# Side-chain replacements in a minibinder against a Paraglaciecola GAF domain-containing protein

The target, a GAF domain-containing protein from Paraglaciecola (possibly a single domain of it), has the sequence: MLNKLNIDDFELYLFNPRNKTLAITAAFTEKQPILLDLLVIPDITLGEGLIGKAAKSLVAQSIEDLRLNSDVEQNKSYNLSAFIVPIVTDDKLIGVIYCASKMVAAFTLQLQKSLNTISSITAIKMEKIGQ

The starting design, a 71-residue minibinder, has the sequence: SPIIRETKREMRPTNRKFDALIDKEKAKGDSKKAKQLELGKDALSNAVLYMARQEARAEAAAAGGEEDDDD

Predicted structure:
């Protein structure tokens, strides 16, 4: 199933309301978990890039072909499609799930629905840890 | 369902690697970061298993009946 979904990148970001930034907390890239000690990812400001825009709008974003999206300055991972879903409870931003694939239009409507459901479950769990 | 069992088996190496990262943060005393990594692991695992359940239901429907694929 993992190979059939074509999810090549899966990243979880947490929102810090004090400075209004998103910090990466978990990463799965190239179909494998990444040691965060080896990964340098700067914090993302609300409205900055695909992730920051989804966070600011509180609306999931589906990009069928990243090569056609002018908001993407560079393709660091050769991904061609993405689905970005804000993690929201009570209209409050908690974080963002970022998914990407090396295939164009990999995020079908059914997969988008699944990821939206997972986002809601994640929001509840993240509130419990005091975020 | 063989689809669900295959999916759980396929995910075990990924989940073990997440667990190693979580244990590293626990050893540093950073329990908050360990919990955050656990959320990421659970979110990925649940997304993949949700899709496996949808595929298993579709396969059962094509075979002439609906069945619950969770044991």

The binder meets the target with two helices. Helix 1 runs from the target's N-terminus past strand residue F28 to the loop at P33–L35. Helix 2 lies across target strand residues, including F10 and T25, and along the helical stretch from Q110 to I129.

Every structure and every gain or loss described here is a computational estimate, with no measurement behind it. Each mutant is built from the best design so far, called the reference, and compared with it. The starting design is the first reference.

## L21->T

Binder L21, in helix 1, rests against target loop residues I34 and L35. In silico, the mutant's affinity declines relative to the reference. Its position on the target is uncertain, but shorter, more polar threonine probably covers these aliphatic side chains poorly.

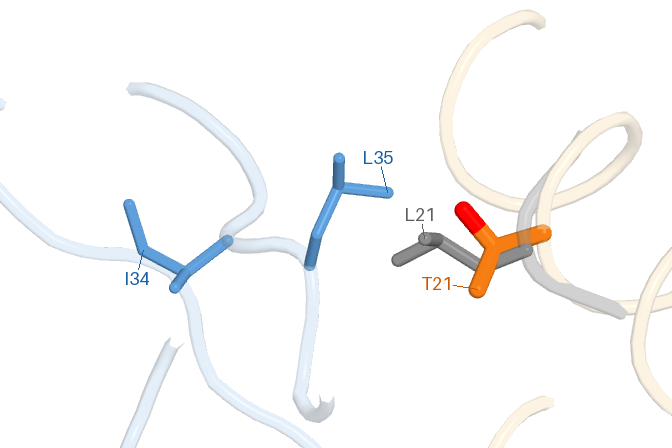
L21->T overlaid on the reference pose near target I34 and L35, with the old side chain gray, the new one orange and target residues blue. Each close-up shows one of several predicted models, with close polar atoms joined by dashes; the discussion ignores those that don't recur across predictions.

## Y50->S

Binder Y50, in helix 2, lies against target S114. Predicted affinity after Y50->S is reduced. No reliable pose emerges. Serine retains a hydroxyl but lacks the ring, suggesting that tyrosine's reach and broad surface matter here.

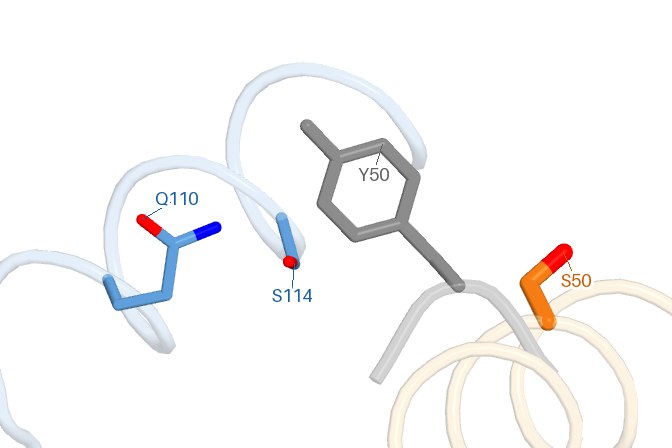
Y50->S with target Q110 and S114.

## F18->V

Binder F18, in helix 1, contacts target F28 and P33. The modelled interface after F18->V is plausibly less stable, and the binder's placement is unresolved. Valine is probably too small to replace a ring between aromatic and proline neighbours, and its β-branching also suits helices poorly.

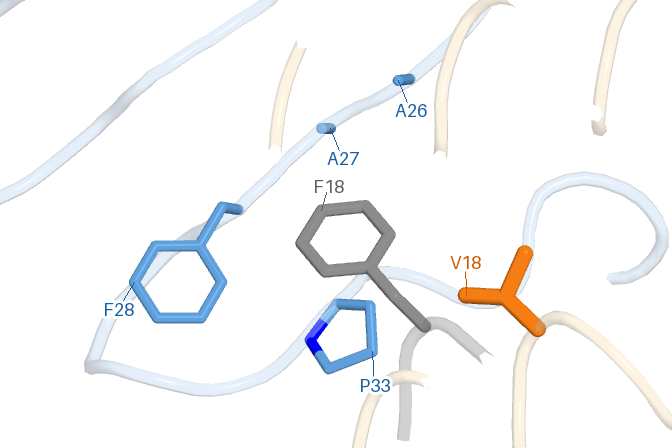
F18->V with target A26, A27, F28 and P33.

## K32->H

Binder K32, early in helix 2, leans on the target's C-terminal Q131. For predicted binding, K32->H is detrimental. The mutant has no dependable pose. Histidine may lack lysine's flexible reach, although this peripheral contact explains little.

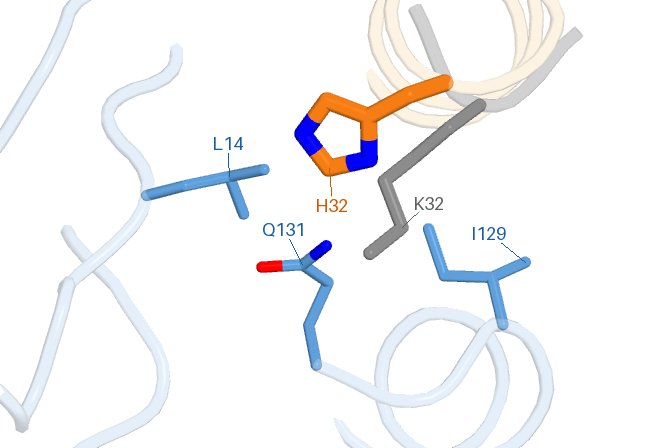
K32->H overlaid on the reference pose near target L14, I129 and Q131.

## K33->E

Binder K33, in helix 2, only grazes target L36. The mutant's computed affinity falls below that of the reference, and its placement is uncertain. So slight a contact does not explain the loss, though the reversed charge might be unwelcome near target D37.

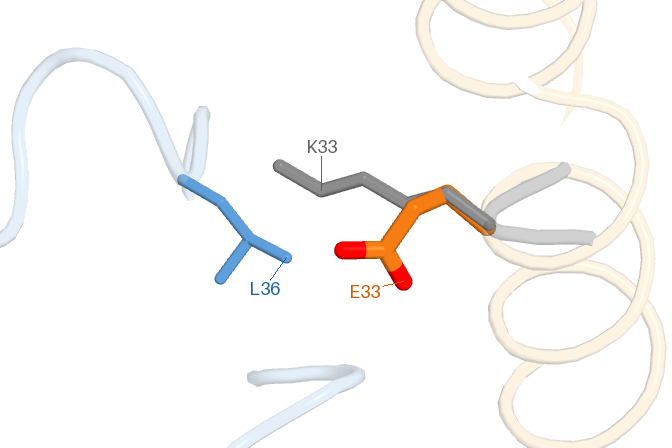
K33->E overlaid on the reference pose near target L36.

## T7->F

Binder T7, in helix 1, touches target M1. Estimated affinity after T7->F is lower. The model cannot settle on a binding arrangement, and the large ring may crowd the target's N-terminus.

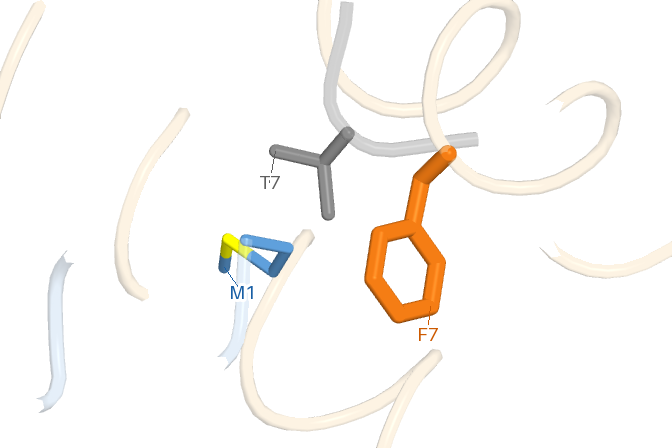
T7->F with target M1.

## A43->G

Binder A43, in helix 2, sits against target F10. With A43->G, the predicted interface is plausibly less stable, and no trustworthy pose is found. Glycine removes the methyl group facing the ring and tends to loosen helices, either of which could account for the result.

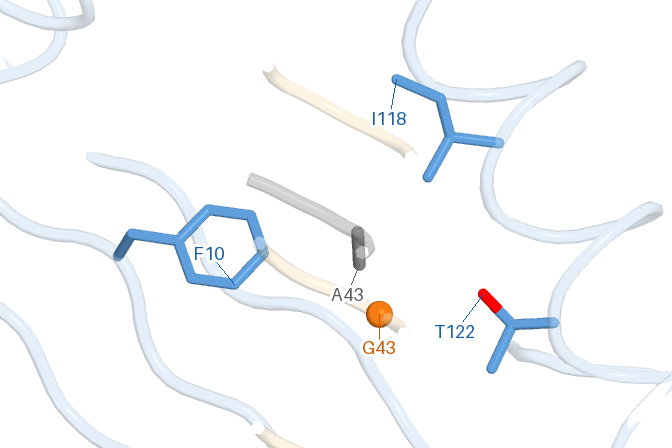
A43->G with target F10, I118 and T122.

## L21->K

This replacement again removes the binder leucine beside target I34 and L35. L21->K is predicted to harm binding, and the pose is undetermined. Lysine is long enough but brings a charge to a nonpolar patch. Together with the threonine mutant, it suggests a need for hydrophobic bulk.

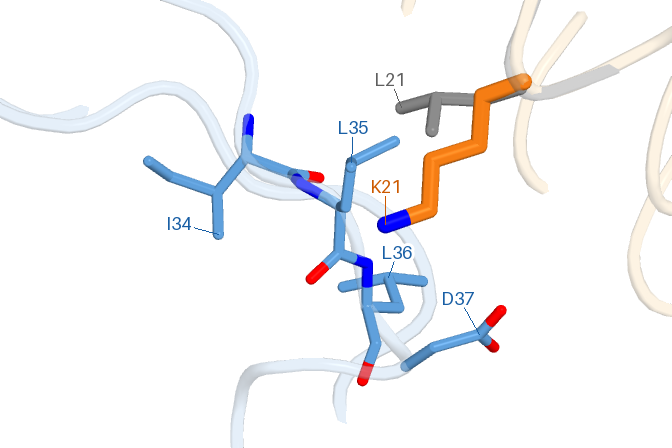
L21->K overlaid on the reference pose near target I34, L35, L36 and D37.

## E10->S

Binder E10, in helix 1, hydrogen-bonds to the backbone of target M1 and L2. In silico, affinity drops relative to the reference, with no well-defined complex. Backbone amides at the start of a helix are good partners for a carboxylate, and serine is uncharged and probably too short to reach them.

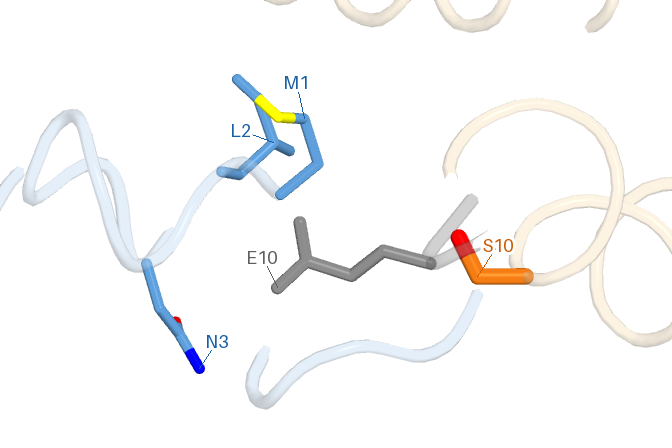
E10->S with target M1, L2 and N3.

## L39->D

Binder L39, in helix 2, nestles against target K125, M126 and I129. Predicted affinity after L39->D is reduced, and the binder cannot be placed reliably. Aspartate could in principle pair with K125, but burying its charge beside methionine and isoleucine likely costs more.

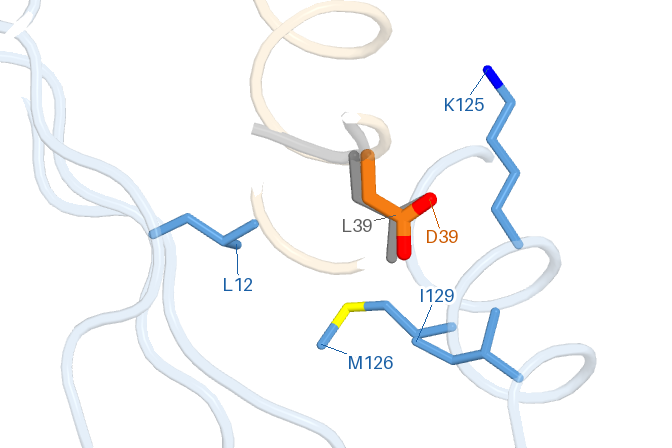
L39->D overlaid on the reference pose near target L12, K125, M126 and I129.

## E10->R

Here arginine replaces the binder glutamate that engages the backbone of target M1 and L2. The computed interface is plausibly less stable, and its geometry is unresolved. Arginine has length but donates hydrogen bonds. Considered alongside serine, it suggests that the site needs an acceptor with sufficient reach.

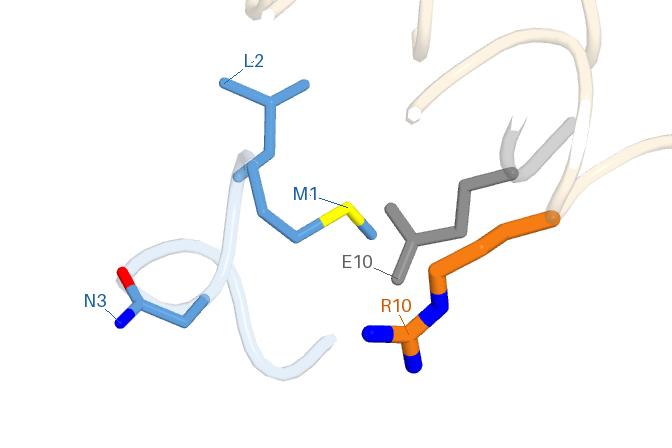
E10->R with target M1, L2 and N3.

## A47->L

Binder A47, in helix 2, makes only marginal contact with target S114, L115 and I118. For predicted binding, A47->L is strongly beneficial. Leucine now fits against those residues and also reaches target F10. It probably fills a hydrophobic hollow between strand and helix that alanine leaves open. This mutant becomes the reference.

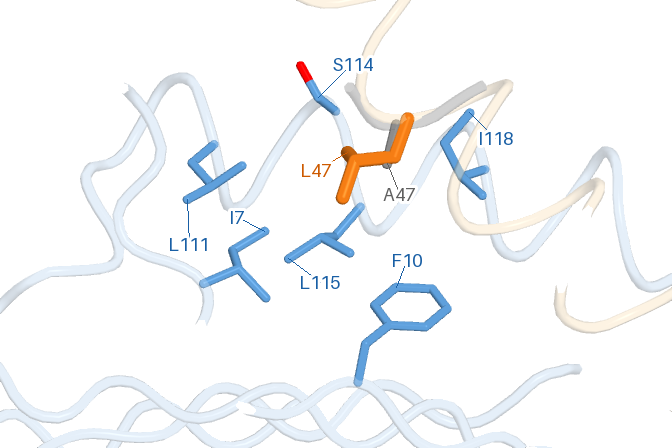
A47->L with target I7, F10, L111, S114, L115 and I118.

## L44->Y

Binder L44, in helix 2, contacts the rings of target F10 and F28. The mutant's computed affinity declines sharply relative to the new reference, and no credible pose remains. Tyrosine may be too bulky for this space, and its hydroxyl may lack a partner.

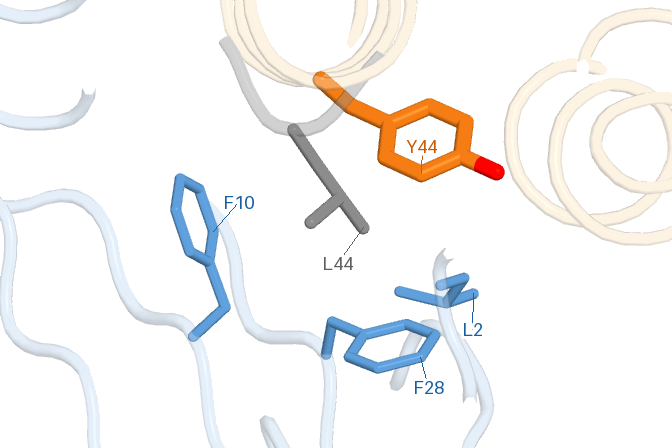
L44->Y overlaid on the reference pose near target L2, F10 and F28.

## L39->F

Phenylalanine replaces the binder leucine that faces target K125, M126 and I129. Predicted affinity after L39->F is greatly reduced, and the binding arrangement is uncertain. Since both aspartate and a hydrophobic ring fare worse, the site appears to select for leucine's shape as well as its nonpolar character.

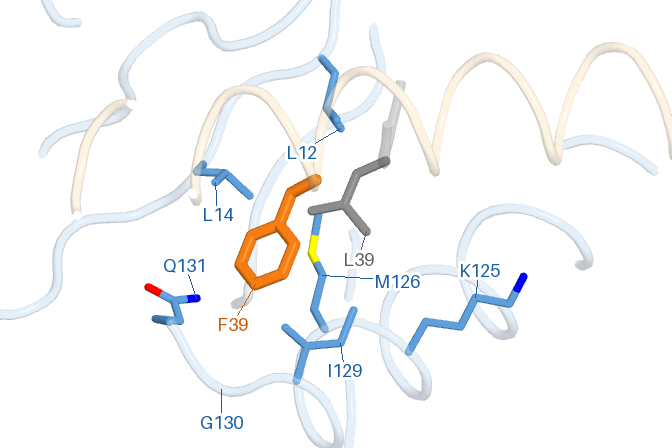
L39->F with target L12, L14, K125, M126, I129, G130 and Q131.

## L44->M

Methionine replaces the binder leucine lying against target F10 and F28. The modelled interface is plausibly far less stable. M44 keeps both partners and adds target L2, while binder L47 gains target L5. In helix 1, however, binder E10 loses its hydrogen bond to the target M1 backbone, and binder M11 and L21 lose contact with target L2 and I34, respectively. The longer side chain may shift the binder's seating. As with tyrosine, reaching beyond leucine's compact outline seems costly.

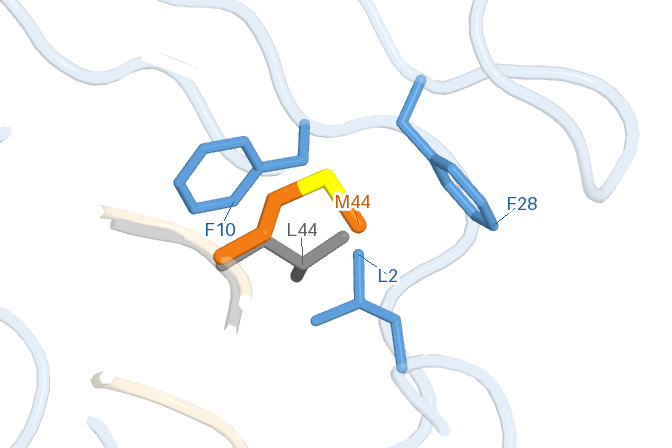
L44->M with target L2, F10 and F28.

## Q36->Y

Binder Q36, in helix 2, touches target T25. Q36->Y is predicted to be highly beneficial for binding. Tyrosine retains T25, extends to target L14, M126 and I129, and hydrogen-bonds to the backbone of target G130. Its ring likely covers a nonpolar patch while its hydroxyl anchors the edge.

Elsewhere, binder E10 gains close contact with target M1 and L2 and a hydrogen bond to the L2 backbone. Salt bridges from binder K33 to target D37 and from binder D42 to target K125 disappear, as does binder Y50's contact with target T117. The gains apparently outweigh these losses, and this mutant becomes the reference.

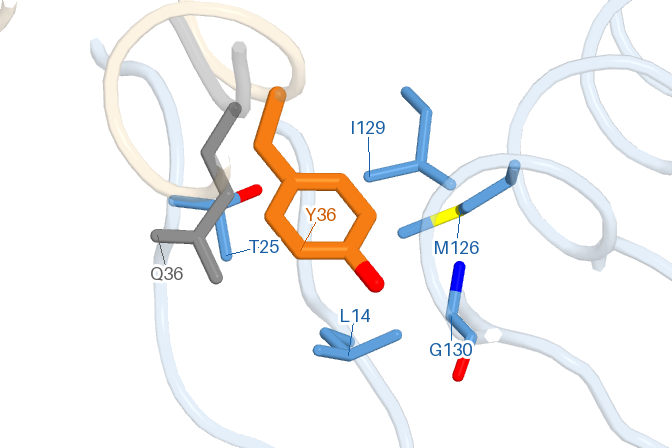
Q36->Y with target L14, T25, M126, I129 and G130.

## The final design

The best design carries Q36->Y/A47->L. Its predicted binding is far better than that of the start, and its interface is modelled with confidence.

Its sequence is: SPIIRETKREMRPTNRKFDALIDKEKAKGDSKKAKYLELGKDALSNLVLYMARQEARAEAAAAGGEEDDDD

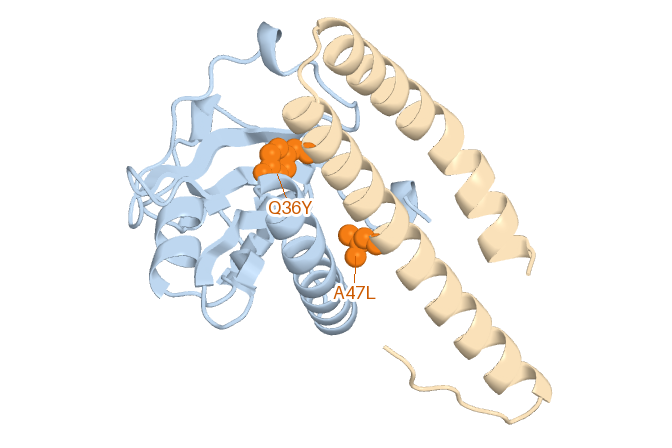
The final complex, with the target pale blue, the binder pale orange and side chains that differ from the start as orange spheres.

## What the predictions favor against this target

The predictions favor a closely fitted hydrophobic face on binder helix 2. Position 47 benefits from leucine against target S114, L115 and I118. Position 36 benefits from tyrosine, which spans target strand and helix residues and bonds to the G130 backbone. Leucine is preferred at 39, beside target M126 and I129, and at 44, against target F10 and F28. Alanine at 43 and tyrosine at 50 are worth retaining.

On helix 1, the models favor glutamate at 10 for the target's N-terminal backbone, phenylalanine at 18 for target F28 and P33, and leucine at 21 for target I34 and L35. The lysines at 32 and 33 in helix 2 also outperform the replacements tried, for less clear reasons.

The predictions argue against polar or charged residues at binder positions 21 and 39, smaller side chains at 18, 43 and 50, and a ring at 7. Added bulk appears to help where there is room, as at 36 and 47, but to be costly at 39 and 44, where leucine already fits.